Designing a minibinder for an archaeal metallo-beta-lactamase domain protein

The target is an archaeal protein containing a metallo-beta-lactamase domain. The binding site combines a largely hydrophobic helical stretch with neighbouring loops and strands that carry aromatic and charged side chains. The binder is a helical protein of 85 residues. All structures and binding changes described here come from a computational model that judges predicted interfaces, and none has been measured.

Target sequence: MSADVLERVAERVYRIRERFVNLYVIDVGRIVLVDTGTKGAEPLVREALKELGKELADIRLVLLTHHHLDHVGTAGVWKREAKSTVLVHDDDADVVAGRERRKGKGIGLRAKTLIAFAGVFAWSMRVPPLEPDRRLTGHETIDLLGLPAVVIHVPGHTIGSCAFHLPTEGVLFAGDAVNGRQGSPVPPWFVEDPGAAIASFERLVAMRPRVLCPGHGDPVRNPPA

Starting binder sequence: DFEEFIDKFTDFLAEFLKKLSEAKNKDEIKKLFSKFRKKIKEFREEFKKIDSDSTEADMIKFILNMMDDSEIVDELEKNFEKKFD

Backbone model:
């Protein structure tokens, strides 16, 4: 691991790369997290606070893009230890809270084995359920402690997937509605609703943010006009 | 070719899952994960030679990278070993 855990992607916006999943830090004097990695991301977040000169109590908001275990892995820690407010879309909230189970769709001859194997890994990565504090509905503006963020419902990868747009910074946190492939945006490969996923991907790319921050892969900077 | 690769890879995963379900003690689990780690490295190197820019190939690359992560795989192994505590 490098000496610096934070990669600046825009003014006040940083990436933490935990293995092959990204989580993001927005420094507005206090800290907003966008996603929380796997359960193994906890020491990375603690180191990020140290690098920014922040304390645990400074983590005020946790924005979850969707319910997958590689994005919600430390949300419960921050809700418990920092009293952070956790936000997620209503359509994913019951999965995060442990009241609903959901399976991705596998199509084709090999899908049964891949789904079974993914299930074994998901079982290993489980964390205790947590009750979200706010259920987002999409197409709304939320206040990140003085910084406006637009919530965009982008169903497909999961039914309750959300993107978060910072218009001032030109930053779009896409979760897994958009993945990064060597600096290019690509659609998600695992989906709950394939038709919705393609539409959501196309809509987000069409916004042409200054920086598109995917859940996996490198941020995409200044996509061509 | 990609089709041949994914057939071999999914066959390997199916056999691994079967052997995990049949394991009788911690030593068998450890042997299975030792072979798993070695095979995943081999598959990952083989996949690098395959020229594919598809959504399915992106999925396979992600799975291979996740399976090559020692912390993730170690956690999985420990969870299976706990069955024999």
């Amino acid at each position: 691991m490098s000496a610096d855990v934070l990669e600046r992607v825009a003014e006040r916006v940083y990436r933490i790369r935990e293995r092959f999943v990204n989580l993001y830090v927005i420094d507005v004097g206090r800290i907003v997290l966008v996603d929380t990695g796997t359960k193994g991301a906890e020491p990375l977040v603690r180191e990020a606070l140290k690098e920014l000169g922040k304390e645990l109590a400074d983590i005020r908001l946790v924005l979850l893009t969707h319910h997958h275990l590689d994005h919600v892995g430390t949300a419960g820690v921050w809700k418990r230890e920092a009293k952070s407010t956790v936000l997620v879309h209503d359509d994913d909230a019951d999965v995060v809270a442990g009241r609903e189970r959901r399976k991705g769709k596998g199509i084709g001859l090999r899908a049964k084995t891949l789904i079974a194997f993914a299930g074994v890994f998901a079982w290993s990565m489980r964390v205790p359920p947590l009750e979200p504090d706010r259920r987002l509905t999409g197409h709304e503006t939320i206040d990140l402690l003085g910084l406006p963020a637009v919530v965009i419902h982008v169903p497909g990868h999961t039914i309750g997937s959300c993107a978060f747009h910072l218009p001032t910074e030109g930053v779009l946190f896409a979760g897994d509605a958009v993945n990064g492939r060597q600096g290019s945006p690509v659609p998600p490969w695992f989906v709950e609703d394939p038709g919705a996923a393609i539409a959501s991907f196309e809509r987000l790319v069409a916004m042409r943010p200054r920086v598109l921050c995917p859940g996996h892969g490198d941020p995409v900077r200044n996509p061509p006009a | 070719d990609f089709e041949e690769f994914i057939d071999k890879f999914t066959d390997f995963l199916a056999e691994f899952l079967k052997k995990l379900s049949e394991a009788k003690n911690k030593d068998e689990i450890k042997k299975l994960f030792s072979k798993f780690r070695k095979k995943i490295k081999e598959f990952r190197e083989e996949f690098k030679k395959i020229d594919s820019d598809s959504t399915e190939a992106d999925m396979i690359k992600f799975i291979l990278n996740m399976m090559d992560d020692s912390e993730i795989v170690d956690e999985l192994e420990k969870n299976f070993e706990k069955k024999f505590d």

In the starting model, binder helices 1 and 2 lie against the target's helical stretch around F117. Helix 3 reaches target W189 and F20, and helix 4 covers target V120 and F121. Acidic binder residues pair with target R19, K39, R110 and R181. Every replacement below is made in the binder, on the best design so far.

1. M67A is predicted to make the binder more potent at binding the target than the starting design. In helix 3, methionine touches target F117 and F121, while alanine keeps only F117. Binder F36 and V73 now reach target F121, and binder D53 meets target R181. The smaller side chain may let its neighbours settle around the aromatic rings. M67A is carried forward.

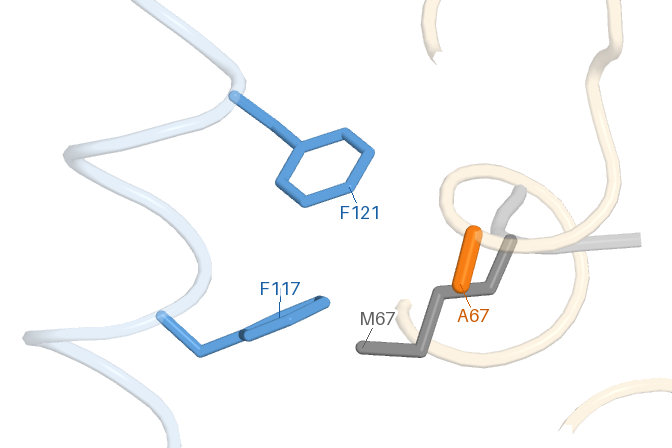
M67A beside target F117 and F121, with the old side chain in gray, the new one in orange and target residues in blue. Only one of the repeated predictions is pictured each time, with dashes for its possible hydrogen bonds; a bond that most other predictions lack is treated as absent in the text.

2. With M59F and L76A, the modelled interaction is undermined. In helix 3, phenylalanine meets the same target residues as methionine, L114 and W189. In helix 4, the short alanine gives up target V120, keeps F121 and makes a backbone hydrogen bond to target S124. Thinner hydrophobic cover could be the cost, but this mutant cannot separate the two replacements. Neither is kept.

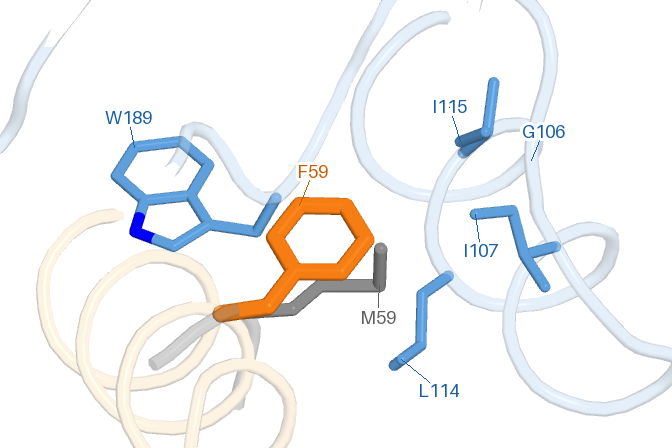
M59F with target L114, I115 and W189.

3. Comparing L17Y plus L76I with the best design so far, the predicted advantage goes to the existing design by a wide margin. Leucine 17, in binder helix 1, rests against target A116 and F117, whereas tyrosine finds no lasting contact. Isoleucine preserves the contacts of L76 with target V120, F121 and S124. Elsewhere, binder I63 loses target F117 and binder F36 loses target F121. A poor fit for the bulky, more polar tyrosine is plausible, though it is not tested alone. The pair is dropped.

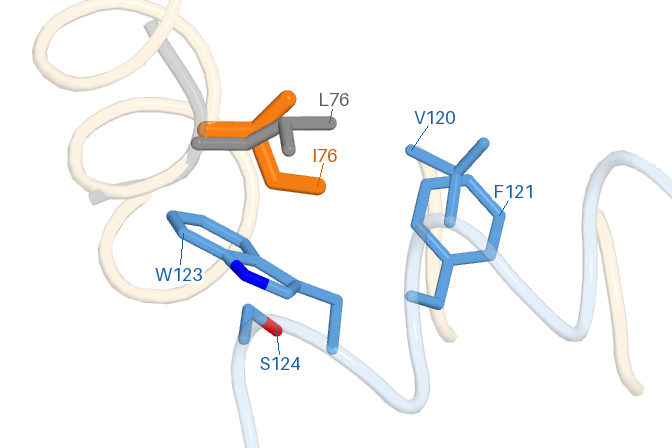
L76I with target V120, F121, W123 and S124.

4. Introducing T55D decreases the binder's computed affinity. Near the start of helix 3, threonine touches target I107 and W189. Aspartate keeps W189 and forms a salt bridge with target R181, but it loses I107, and binder D53 lets go of R181. The new charge pair apparently fails to repay what is lost, so threonine stays.

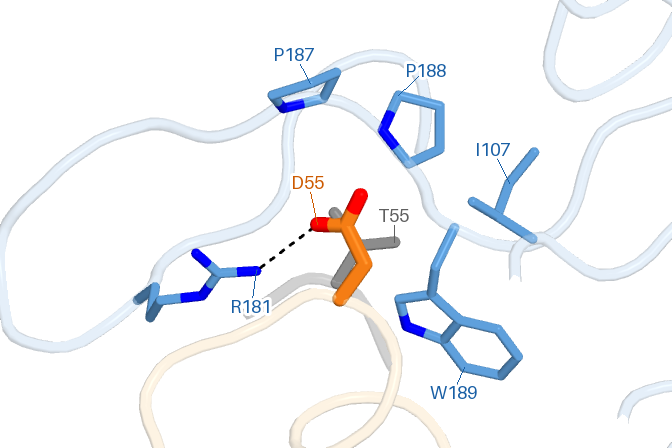
T55D with target I107, R181 and W189.

5. If E3G and E75R are made, binding is likely to be comparable. Glycine removes the salt bridge from helix 1 to target R110. In helix 4, arginine replaces the salt bridge to target K39 with a close approach of like charges, but it also touches target S124 and hydrogen bonds to its backbone. These salt bridges may contribute little, or the new contacts may compensate. The best design so far is unchanged.

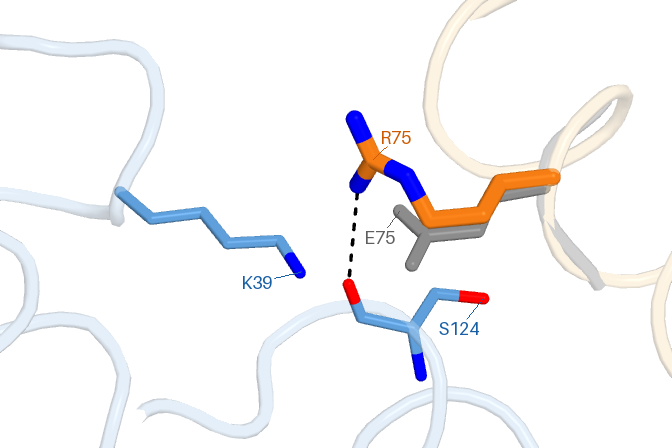
E75R with target K39 and S124.

6. Carrying F62Y, the binder is expected to bind the target as before. Either ring at this helix 3 position sits against target F20, W189 and H216. The added hydroxyl seems to be accommodated without finding a useful partner, and phenylalanine is retained.

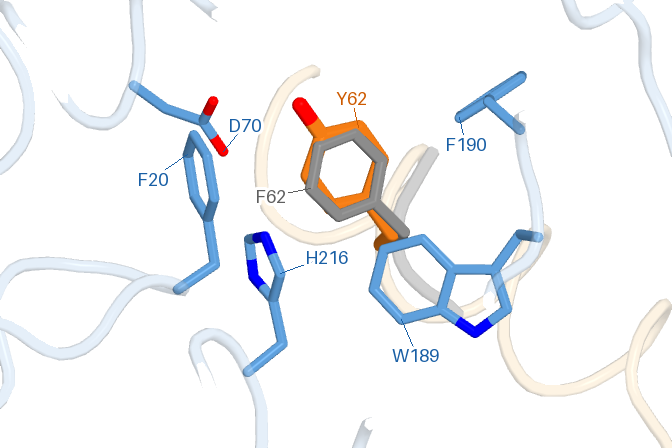
F62Y with target F20, W189 and H216.

7. L13A may render the binder more potent than the best design so far. Alanine in helix 1 still touches target F117, as leucine does. Binder F9 gains target L114 and F117, and binder T10 shifts from target L114 to T113, while binder M59 also loses L114. Removing bulk probably lets helix 1 seat differently, bringing F9 into the interface. L13A joins M67A.

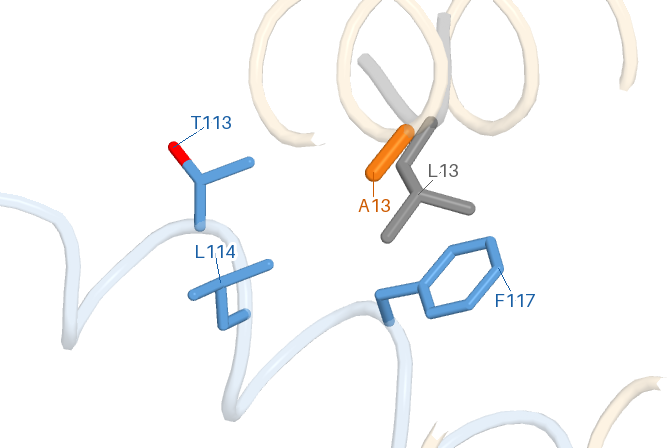
L13A with target T113, L114 and F117.

8. With T55D and L76S, the predicted interaction is undisturbed. Aspartate trades contact with target W189 for a salt bridge to target R181, which binder D53 also engages. Serine keeps target F121 but loses the leucine's contacts with V120 and W123. Binder L20 now reaches target V120 and binder F12 reaches target F117, which may make up for the smaller, polar side chain. Neither replacement is adopted.

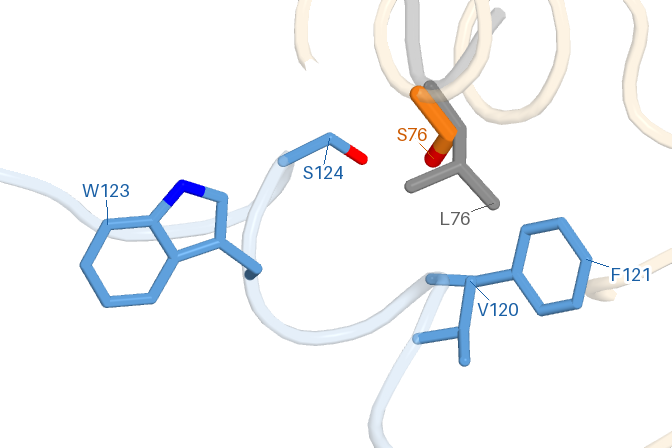
L76S with target V120, F121 and W123.

9. Setting D69R plus L76F against the best design so far, computed binding strongly favors the existing design. Binder D69, in the loop before helix 4, forms a salt bridge with target R19. Arginine instead pairs with target E18 and hydrogen bonds to target T38, but brings positive charge close to R19. Phenylalanine keeps target V120 and F121 and loses W123, while binder I72 loses target F20. Charge repulsion, crowding by the ring, or both could be responsible. The pair is discarded.

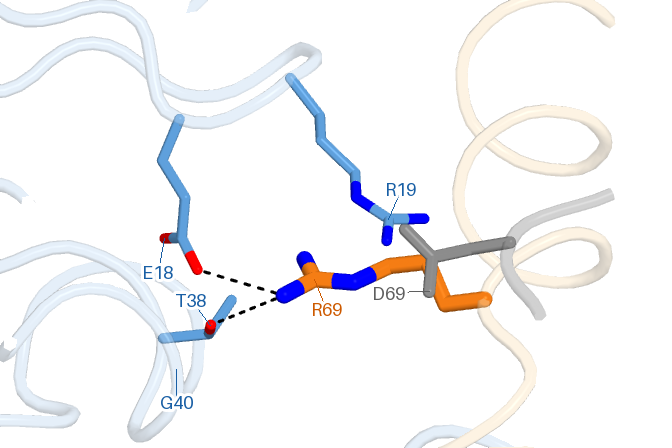
D69R with target E18, R19 and T38.

10. Introducing T10V leaves the modelled affinity essentially unchanged. Valine has nearly the shape of threonine, keeps this helix 1 position against target R110 and T113, and adds target L114. The extra hydrophobic contact brings no clear benefit, so threonine remains.

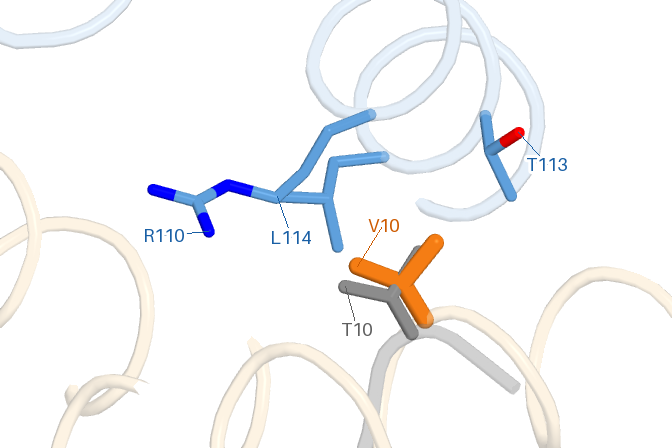
T10V with target R110, T113 and L114.

11. If T55D is made alone, now in the presence of A13, binding is likely to be comparable. Aspartate keeps the threonine's contact with target W189, and both it and binder D53 form salt bridges with target R181. Unlike in mutant 4, there is no contact with target I107 to lose, which may explain the difference. This also suggests that L76S costs little in mutant 8. T55D is not kept.

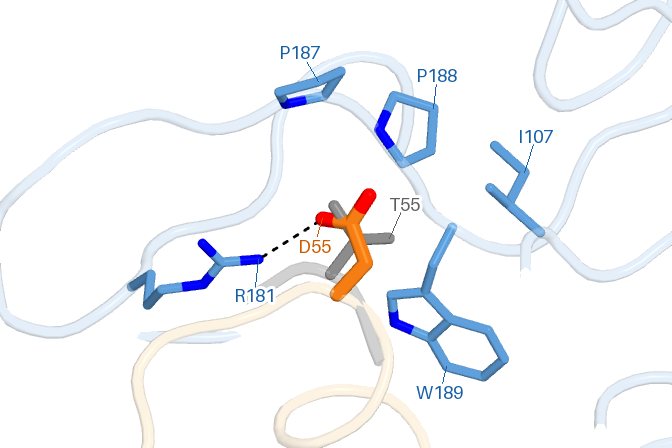
T55D with target R181, P187 and W189.

12. With I60T, the binder is predicted to bind about as readily as before. Isoleucine in helix 3 touches target L114, while the smaller, polar threonine has no persistent target contact. That contact appears dispensable, perhaps because binder F9 also covers L114. Isoleucine stays.

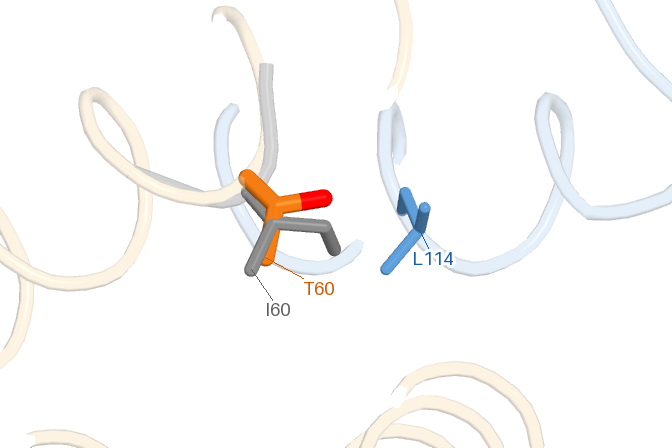
I60T with target L114.

13. F36L and M59F together may make the binder more potent at binding the target. Leucine in helix 2 preserves the contacts with target F117 and F121. At position 59, methionine touches only target W189, whereas phenylalanine spans L114, W189 and F190. Binder T55 also gains target P187, and binder I72 makes a backbone hydrogen bond to target S124. The ring plausibly fills the space between the target's helix and loop. However, M59F also appears in mutant 2, with the opposite result, so its surroundings or the accompanying replacement must matter. Both replacements are carried forward.

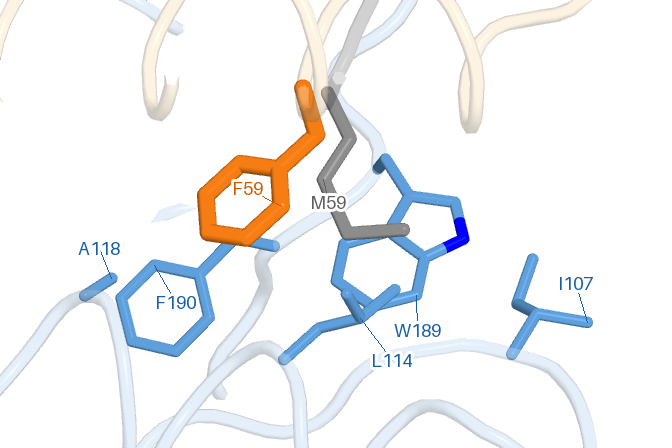
M59F with target L114, W189 and F190.

14. Due to T55D, made on this updated design, the computed interaction is severely undermined. Aspartate keeps target W189 and, along with binder D53, forms a salt bridge to target R181, but the threonine's contact with target P187 disappears. As in mutant 4, a nonpolar contact is lost, although the contacts do not explain so large a drop. Threonine is kept.

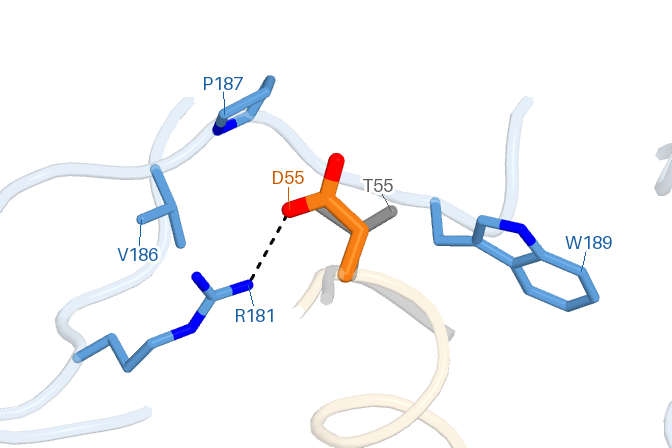
T55D with target R181, P187 and W189.

15. For S52P plus T55E against the best design so far, the predicted advantage goes to the mutant. Neither serine nor proline at loop position 52 holds a target contact, though proline may stiffen the approach to helix 3. Glutamate forms a salt bridge with target R181 while preserving contact with P187 and W189. Its extra methylene may allow a combination that aspartate does not achieve. Binder D53 also gains a salt bridge to R181, while binder D7 loses its own to target R110. The replacements are not tested separately, and both are kept.

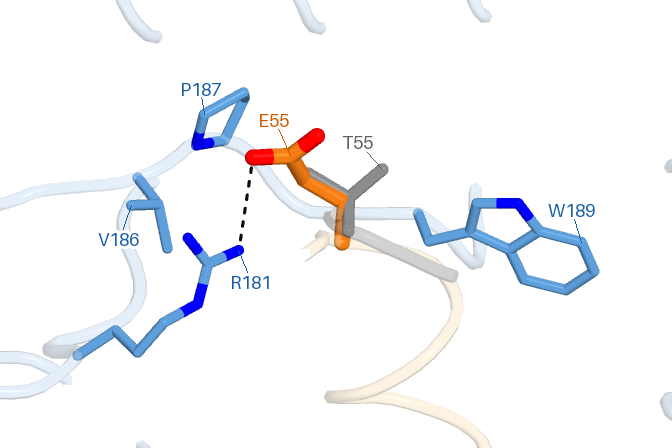
T55E with target R181, P187 and W189.

16. Introducing A13M and E55N leaves the expected affinity about the same. Methionine adds target T113 and L114 to the contact with F117, but binder F9 loses F117. Asparagine exchanges the salt bridge to target R181 for a hydrogen bond, keeping P187 and losing W189. Gains and losses may cancel, or neither alanine nor glutamate may be essential here. The best design so far stands.

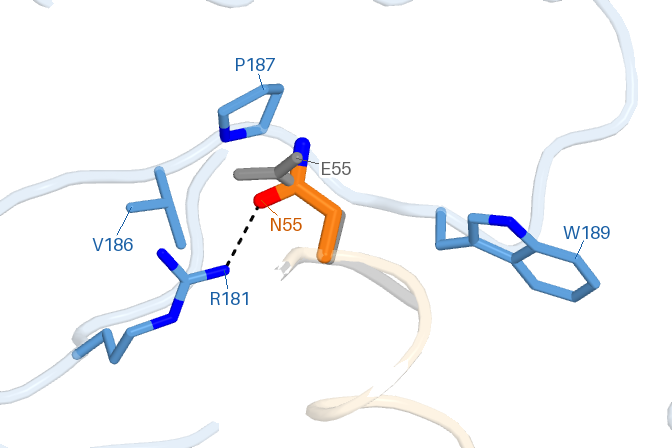
E55N with target R181, P187 and W189.

17. If D53N and F59M are made, binding is likely to be poorer. In the binder loop, asparagine reduces the salt bridge with target R181 to a hydrogen bond. Methionine keeps target W189 but gives up L114, I115 and F190. Binder E55 also loses its salt bridge to R181 and its contact with W189. Charge pairing and hydrophobic filling both diminish, so the loss cannot be assigned to either replacement. Neither is kept.

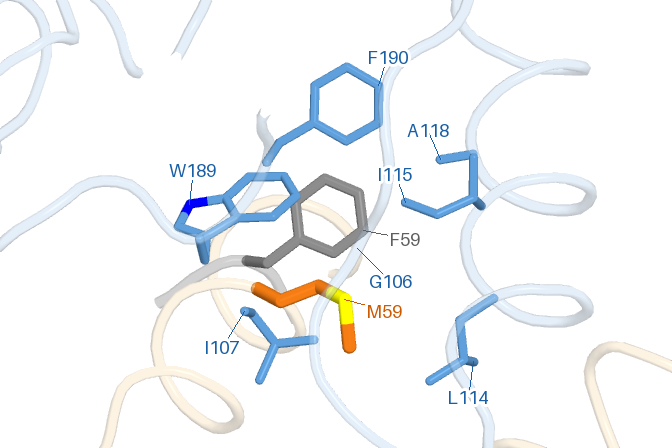
F59M with target L114, I115, W189 and F190.

The best design overall is mutant 15, which carries L13A, F36L, S52P, T55E, M59F and M67A. It is predicted to bind far better than the starting design, and its interface is modelled with confidence.

Final binder sequence: DFEEFIDKFTDFAAEFLKKLSEAKNKDEIKKLFSKLRKKIKEFREEFKKIDPDSEEADFIKFILNMADDSEIVDELEKNFEKKFD

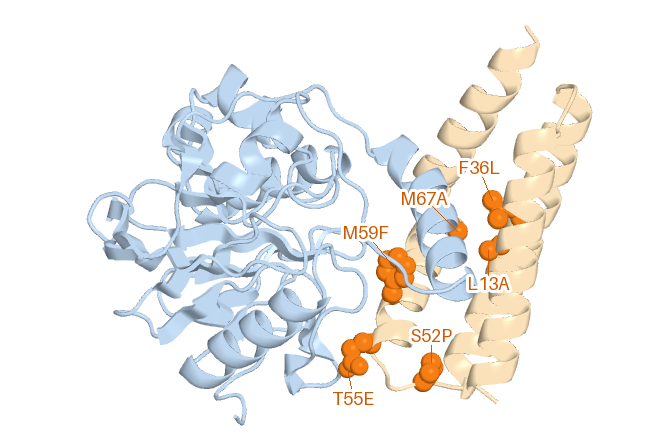
The final complex, with the target in pale blue, the binder in pale orange and the side chains that differ from the start as orange spheres.

The predictions favor a well-fitted hydrophobic surface around target L114, F117 and F121, supplied by binder F9, F16, L17, L36, I63, M66, I72 and V73. Within this surface, alanine is favored over the original larger residues at binder positions 13 and 67, the only replacements that improve predicted binding on their own. Beside target W189 and F190, the favored design places phenylalanine at binder position 59, in company with L36. Binder position 62 accepts either phenylalanine or tyrosine against target F20 and H216.

Around this core, the predictions favor acidic residues facing the target's arginines: binder D53, E55 and D58 at R181, and binder D69 and E71 at R19. Position 55 does best with glutamate, accompanied by P52, which pairs with the charge while keeping nonpolar contact with target P187 and W189. Binder positions 3, 10, 60 and 75 appear more forgiving.

The predictions argue against aspartate at binder position 55, which never helps despite its salt bridge. They also disfavor tyrosine at 17 and arginine at 69, although each is tested only alongside a change at 76, where leucine remains the safest choice. For this target, a new salt bridge or a larger side chain is worth having only if the surrounding fit survives.